User: The target is an (S)-ureidoglycine aminohydrolase cupin domain-containing protein from Achromobacter, possibly one domain of it, and the binder is a nanobody.

Target sequence: MPDNNARLIRFNGGPMVDPVPGKPKQPLTGDASFLSVKAFDHQKARAGVWESTAGTFQANNAGYIEFGYIVEGACRLVDPDGTVHALEVGDAFVMPEGYSGRWEVDQAVKKIYFISVTQ

Starting nanobody: EVQLVESGGGQVETGGSLRLSCQASGSISSIFAMAWFRQRPGKEREFVATISWSSGSTTYGSSVKGRFTISRDNAKSTVYLQMNSLKPEDTAVYYCYAFRLRGSSWGQGTQVTVSS

Modelled complex:
Amino acid sequence: MPDNNARLIRFNGGPMVDPVPGKPKQPLTGDASFLSVKAFDHQKARAGVWESTAGTFQANNAGYIEFGYIVEGACRLVDPDGTVHALEVGDAFVMPEGYSGRWEVDQAVKKIYFISVTQ
Amino acid sequence: EVQLVESGGGQVETGGSLRLSCQASGSISSIFAMAWFRQRPGKEREFVATISWSSGSTTYGSSVKGRFTISRDNAKSTVYLQMNSLKPEDTAVYYCYAFRLRGSSWGQGTQVTVSS
Repeated sequence: MPDNNARLIRFNGGPMVDPVPGKPKQPLTGDASFLSVKAFDHQKARAGVWESTAGTFQANNAGYIEFGYIVEGACRLVDPDGTVHALEVGDAFVMPEGYSGRWEVDQAVKKIYFISVTQ
Repeated sequence: EVQLVESGGGQVETGGSLRLSCQASGSISSIFAMAWFRQRPGKEREFVATISWSSGSTTYGSSVKGRFTISRDNAKSTVYLQMNSLKPEDTAVYYCYAFRLRGSSWGQGTQVTVSS
């Protein structure tokens, strides 16, 4: 059913949630630094932009499913069984809940994301 | 297409103060946040401070919290970094950064040198 109170939220030109610097919770190599903003933050879902500088770190997707799309830079996601997924601008992916692979960032990477909260 | 011009760097004694400026031009309505990063000699570039373009909310790196203040003047499209209680380890090239969806921009950097 339509909801006449719902409004489109654009990333460009829309209200962005305050920027948050960050660090990996489980770094492996290097000294990666994150910067992220939220375009949408809701009980069941979040969406925004995230970037990382060079480094290697564990993914930790407990409690959510994540869709991502690379808008700048490149990285690899390496599954627990060692399968390597090279990702570059234009690649879309899903990290299922509990995904425990690792990020490998040689220089920098930026993605848009949508997170569905499962908990 | 955002251009950034830093100014205000220079040489100062330990305990002194400096104020850096970063003026943005071009597609400034596309900026999510402005940030300062620095590159100390022999080190990788590290986060210093950020401010939301729309809300003015700020966040600081742990090594500068309490000593540095980021602020903005949206009418002048300018972001400032007030640096107080400077230490020799603050010696670095300071870079302004515009965080955008695509085509994030860096300034050319401004040198800050803190002598003992």

How does this design sit on the target?

Expert: It lies across several strands and neighbouring loops. All structures and outcomes here reflect a computational model's reading of the interface, not laboratory measurements. Numbering runs sequentially along each chain, without an antibody scheme.

In the binder's CDR3 loop, Phe99 covers target Leu35, Ser36, Val37, Val49, Glu51 and Lys110. Beside it, Tyr97 hydrogen-bonds to target Glu51 and Leu101 touches target Val49, while other hydrogen bonds tie the loop to target Lys110 and Glu72. From CDR1, Phe32 meets target Met16, Val37 and Val49. CDR2 follows the target stretch bearing Asp18, Pro19 and Pro21.

Each variant is compared with the parent sequence, meaning the best design so far.

User: What does Tyr97Phe/Phe99Tyr do?

Expert: Predicted binding is greatly reduced, so the parent sequence stays. Binder position 97 loses the hydroxyl suited to bonding with target Glu51, while position 99 gains one amid target Leu35, Val37 and Val49. Burying a hydroxyl without a partner can be costly, but the variant has no reliable placement to show which change matters.

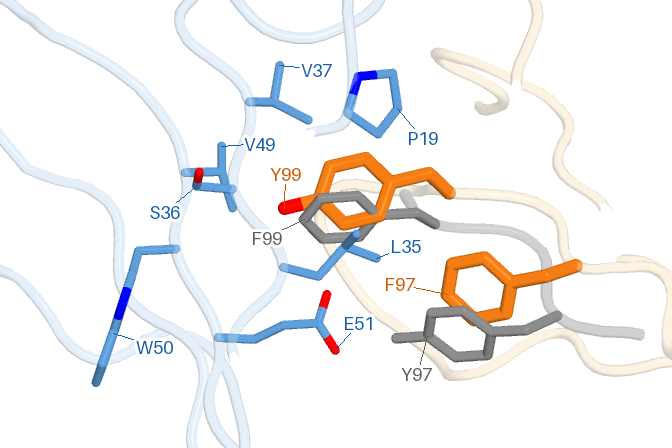
Tyr97Phe/Phe99Tyr near target Leu35, Val37, Val49 and Glu51, with old side chains gray, new ones orange and target residues blue. Only one of the repeated predictions is pictured each time, with dashes for its possible hydrogen bonds; the text counts only contacts that most of the models share.

User: What about Thr50Ile/Phe99Ser?

Expert: This pair is expected to hurt badly and is dropped. In the parent sequence, binder Thr50 rests on target Pro19 and Phe99 spans the target's hydrophobic strand surface. Serine would probably leave a hollow where the ring sits, though the new contacts are uncertain.

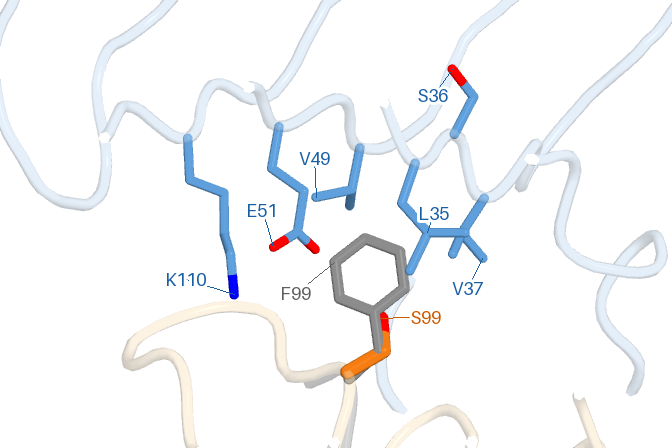
Phe99Ser beside target Leu35, Val37, Val49 and Lys110.

User: And Ser55Tyr/Leu101Ile?

Expert: Computed binding goes down sharply, and neither replacement is kept. Binder Ser55 only grazes target Asp18, while Leu101 leans on target Val49. Tyrosine's bulk or isoleucine's branch near the backbone might spoil the fit, but no dependable arrangement emerges to test either idea.

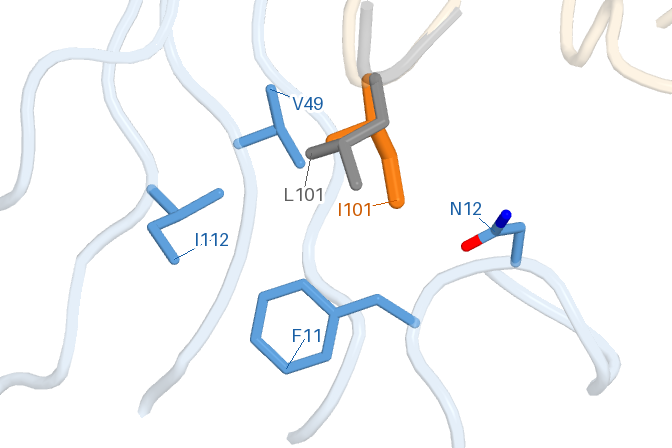
Leu101Ile among target Phe11, Asn12, Val49 and Ile112.

User: How does Ser30Asp/Phe32Tyr fare?

Expert: Predicted binding is improved, making this the parent sequence. Binder Tyr32 keeps the ring's contacts with target Met16, Val37 and Val49 and adds a hydrogen bond to the backbone of target Phe11. Elsewhere, binder Ser52 now bonds to target Asp18, and Leu101 reaches target Phe11. Binder position 30 has no consistent contact in either form, so tyrosine is the likelier contributor, although the two are not separated.

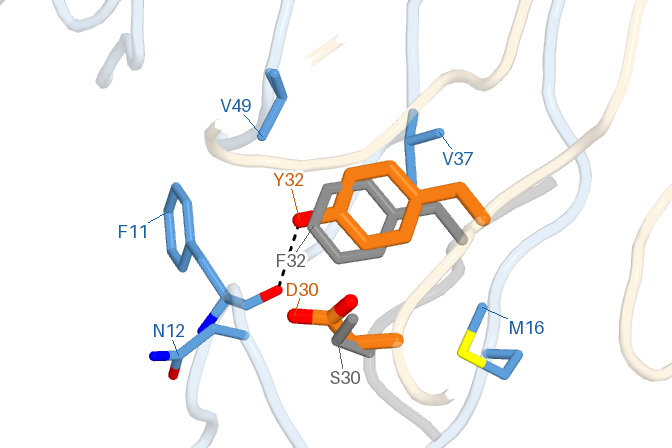
Ser30Asp/Phe32Tyr with target Phe11, Met16, Val37 and Val49.

User: What happens with Ser54Arg/Ser57Asn?

Expert: The pair is predicted to stabilize the complex and is carried forward. Binder Arg54 lies against target Met16, which serine hardly reaches. Binder Asn57 preserves the hydrogen bond to target Asp18 and also nestles against that residue. Both longer side chains plausibly close gaps along this target loop.

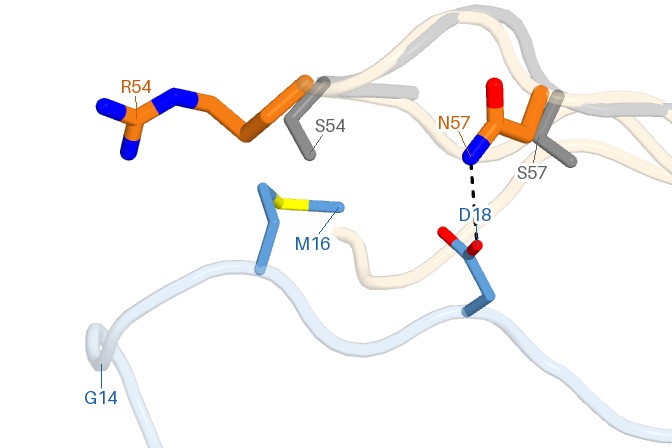
Ser54Arg/Ser57Asn alongside target Gly14, Met16 and Asp18.

User: What is the effect of Tyr97Phe/Leu101Phe?

Expert: Computed binding goes down, so the parent sequence stands. Binder Phe97 still touches target Leu35 and Glu51 but cannot hydrogen-bond to the carboxylate. Binder Phe101 keeps its backbone bond to target Lys110 while trading target Phe11 for Ile112, and Phe99 loses touch with target Glu51. Either the missing hydroxyl or the altered packing could be responsible.

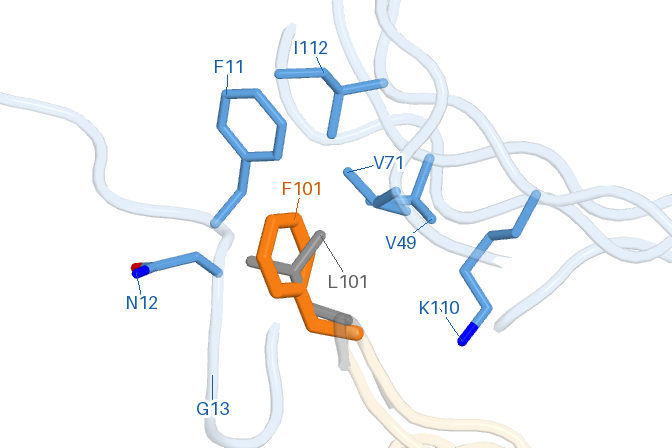
Leu101Phe amid target Phe11, Asn12, Val49, Lys110 and Ile112.

User: And Ala33Leu/Arg100Pro?

Expert: These are predicted to destabilize the complex severely and are discarded. Binder Ala33 sits against target Pro19, where leucine may not fit. Binder Arg100 bonds to target Lys110 through its backbone, which proline could distort. Both explanations are inferences, since the variant cannot be placed with confidence.

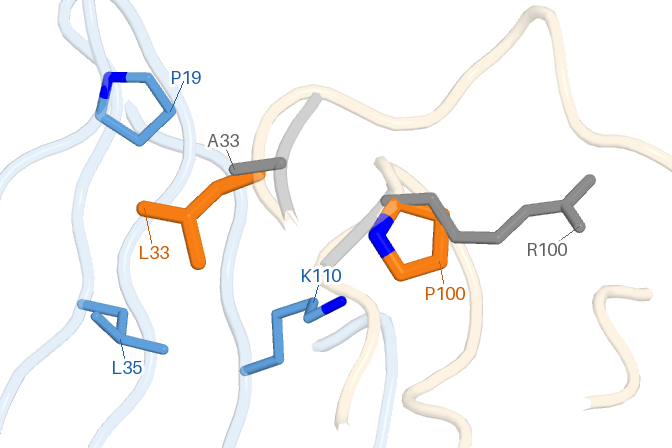
Ala33Leu/Arg100Pro with target Pro19, Leu35 and Lys110.

User: What does Ser52Ile/Trp53Arg give?

Expert: Predicted binding is much reduced, leaving the parent sequence in place. Isoleucine's side chain cannot reproduce the hydrogen bond from binder Ser52 to target Asp18. Binder Trp53 has no lasting target contact, though it might support the loop's shape. Where this variant would sit is unclear.

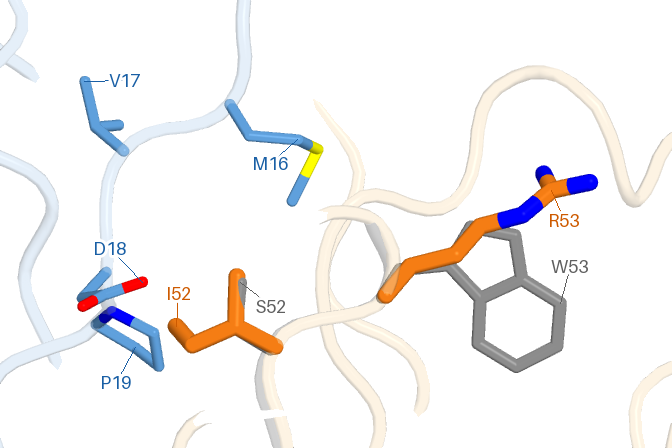
Ser52Ile/Trp53Arg overlaid on the earlier design's pose, near target Met16, Asp18 and Pro19.

User: How about Ala33Arg/Arg54Asn?

Expert: Computed binding goes down steeply, and the pair is set aside. No trustworthy complex emerges, but a long, charged arginine probably crowds target Pro19, as leucine might at the same binder position. Shortening binder Arg54 could also sacrifice its contact with target Met16.

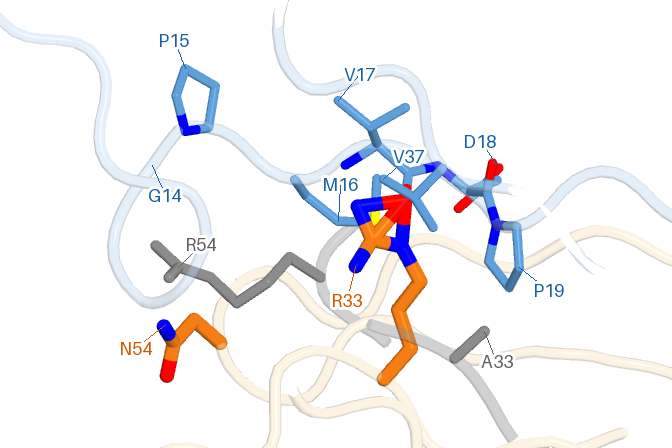
Ala33Arg/Arg54Asn near target Met16, Asp18, Pro19 and Val37.

User: What comes of Ile28Thr/Ala33Ser?

Expert: This variant is expected to help and becomes the parent sequence. Binder Ser33 stays against target Pro19, consistent with a site that accepts small residues, while position 28 has no regular contact before or after. Binder Tyr32 gains contact with target Pro15 and Arg54 bonds to the backbone of target Gly13, though Thr50 leaves target Pro19. The benefit may therefore come indirectly, through the loops settling differently.

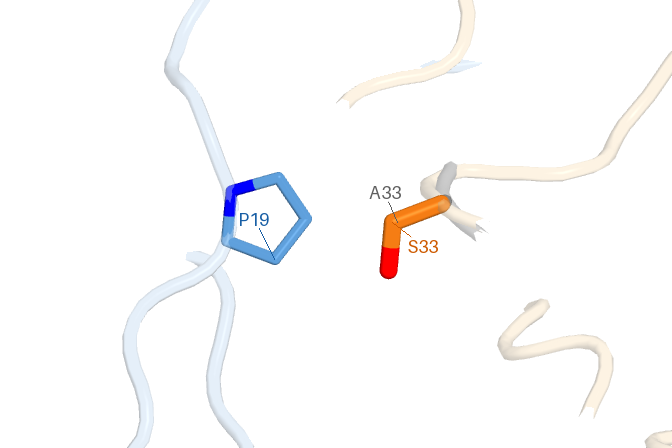
Ala33Ser next to target Pro19.

User: And Asp30Ser/Asn57Ser?

Expert: Restoring these serines is expected to hurt considerably, so binder Asp30 and Asn57 remain. In the current parent sequence, Asp30 rests against target Gly13, which serine merely brushes. Binder Ser57 loses asparagine's hydrogen bond and close fit to target Asp18, and the bond from Arg54 to target Gly13 disappears too. Together, these losses suggest a looser hold on the target loop.

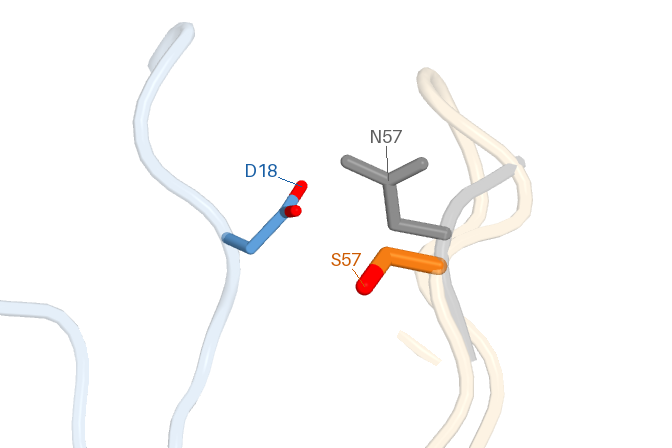
Asn57Ser beside target Asp18.

User: What does Tyr32Phe/Ser52Ile do?

Expert: It is predicted to destabilize the complex strongly and is not adopted. The binder loses the hydroxyl of Tyr32, which bonds to the backbone of target Phe11, and that of Ser52, which bonds to target Asp18. Losing these links is a plausible cause, though the resulting geometry is unresolved.

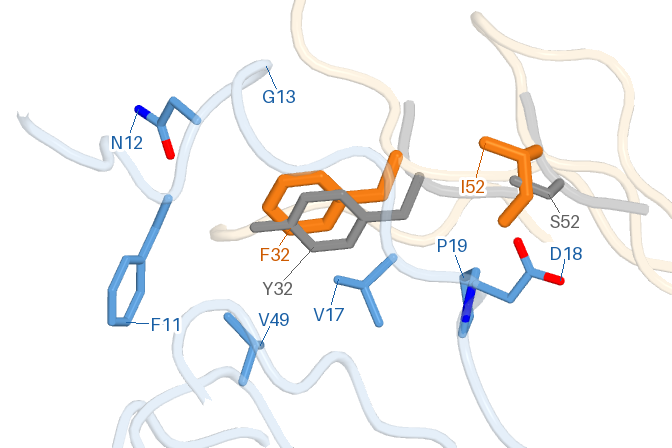
Tyr32Phe/Ser52Ile with target Phe11, Asp18, Pro19 and Val49.

User: How does Ser52Asn/Gly103His compare?

Expert: Predicted binding is reduced, and the parent sequence is retained. Binder Asn52 still hydrogen-bonds to target Asp18 but lacks serine's snug contact with it. Binder His103 keeps glycine's backbone bond to target Glu72. The fit at position 52 may matter, but so small a contact change explains little.

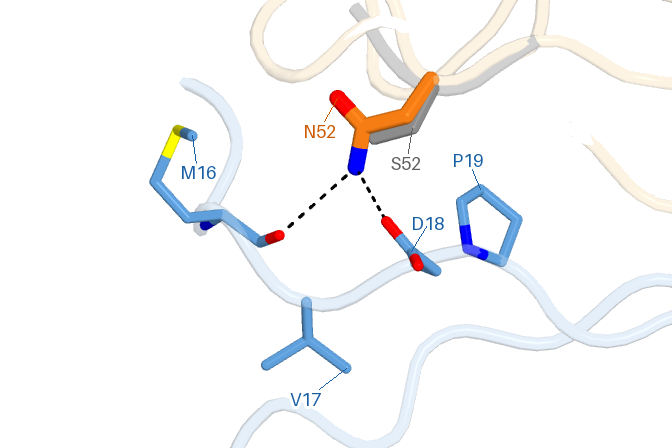
Ser52Asn by target Met16, Val17, Asp18 and Pro19.

User: What about Tyr32Arg/Leu101Ile?

Expert: Computed binding goes far down, so neither is carried forward. Binder Tyr32 and Leu101 both engage target Phe11 and Val49. Arginine would bring charge to this largely nonpolar patch, and isoleucine would change the shape presented to it. Both variants containing Leu101Ile lack a credible placement, but each carries another replacement too.

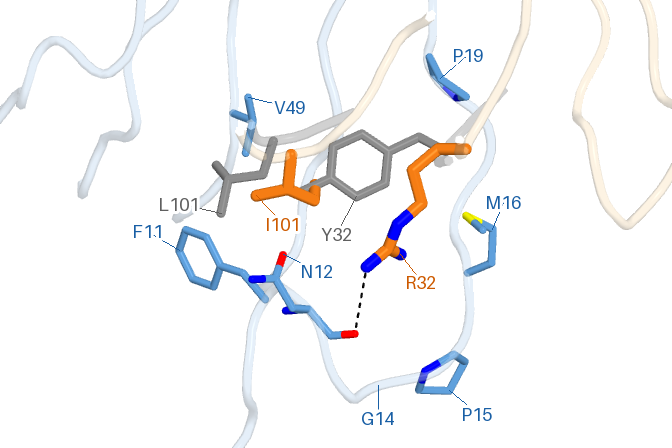
Tyr32Arg/Leu101Ile near target Phe11, Asn12, Pro15 and Val49.

User: And Tyr32Trp/Arg102Gln?

Expert: The pair is expected to hurt and is left out. Binder Trp32 keeps the bond to target Phe11's backbone and adds packing there. However, binder Leu101 loses target Phe11, Phe99 loses target Val49, and Arg54 loses its bond to target Gly13, suggesting that the larger ring displaces its neighbours. Binder position 102 only skims the target either way.

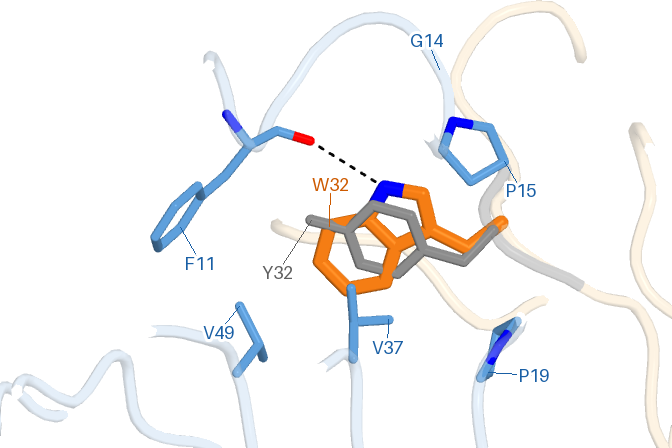
Tyr32Trp among target Phe11, Gly14, Pro15, Val37 and Val49.

User: What happens with Phe99Ser/Gly103Tyr?

Expert: Predicted binding is heavily reduced, and the parent sequence holds. Removing binder Phe99, which stretches from target Pro19 across Leu35, Val37 and Val49, again accompanies an ill-defined complex. The missing ring is the likely cause, although tyrosine could also disturb binder position 103's backbone bond to target Glu72.

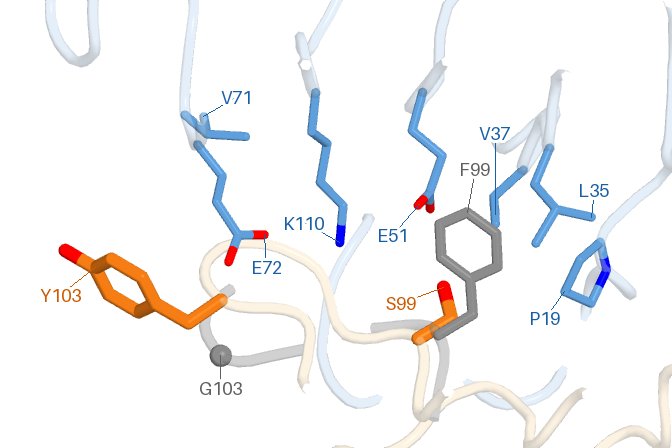
Phe99Ser/Gly103Tyr with target Leu35, Val37, Glu51 and Glu72.

User: How does Thr59Ser/Gly103Lys fare?

Expert: Computed binding goes up, and both replacements are kept. Binder Ser59 still touches target Pro21, and Lys103 retains the backbone bond to target Glu72. The gains appear in the framework, where binder Phe37 meets target Thr53 and the backbone of Phe47 bonds to target Ser33. Lysine's charge may suit the nearby glutamate, but no salt bridge is modelled, and the local contacts do not explain the gain.

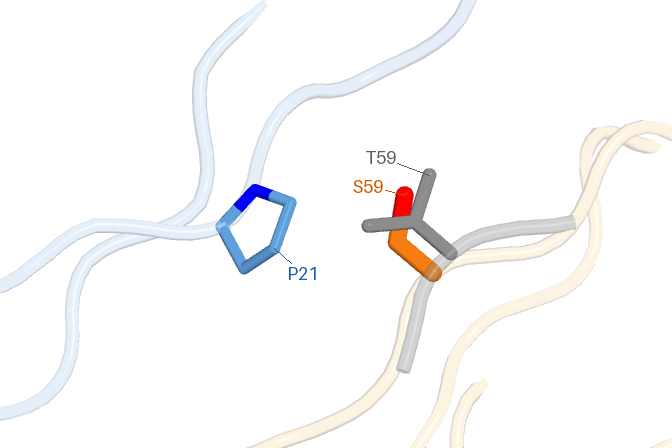
Thr59Ser next to target Pro21.

User: Which design is best overall?

Expert: The variant just described, whose predicted binding is greatly improved over the start: EVQLVESGGGQVETGGSLRLSCQASGSTSDIYSMAWFRQRPGKEREFVATISWRSGNTSYGSSVKGRFTISRDNAKSTVYLQMNSLKPEDTAVYYCYAFRLRKSSWGQGTQVTVSS

It carries Ile28Thr/Ser30Asp/Phe32Tyr/Ala33Ser/Ser54Arg/Ser57Asn/Thr59Ser/Gly103Lys, and its interface is modelled with confidence.

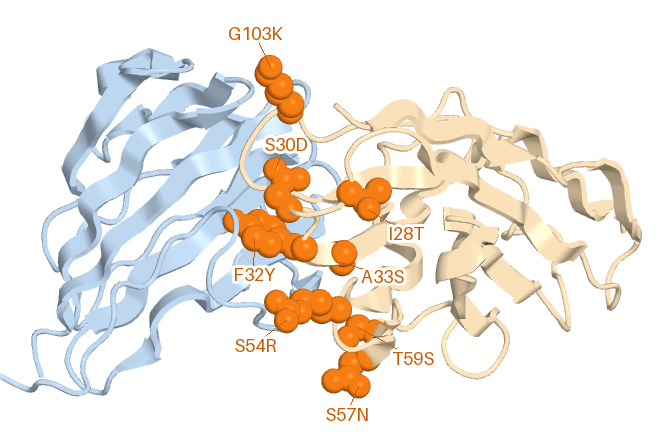
The whole final complex, with the target pale blue, the binder pale orange and side chains that differ from the start as orange spheres.

User: What does this target want from a binder?

Expert: The predictions favor a hydrophobic centre edged with hydrogen bonds, though paired replacements make each position's preference an inference. Binder Phe99 supplies an aromatic ring over target Leu35, Val37 and Val49, with Leu101 fitting beside target Phe11. Tyrosines suit binder positions 32 and 97, where they combine packing with bonds to the target's Phe11 backbone and Glu51, respectively. The CDR3 backbone holds target Lys110 and Glu72.

Around target Asp18, the predictions favor compact hydrogen-bond donors, namely binder Ser52, Ser55 and Asn57. Small residues at binder positions 33 and 59 suit target Pro19 and Pro21, the long Arg54 reaches target Met16, and framework Phe37 and Phe47 add cover over target Leu35.

They argue against shrinking binder position 99, removing the hydroxyls at 32, 52 or 97, adding bulk at 32 or 33, reshaping Leu101, or putting proline at 100.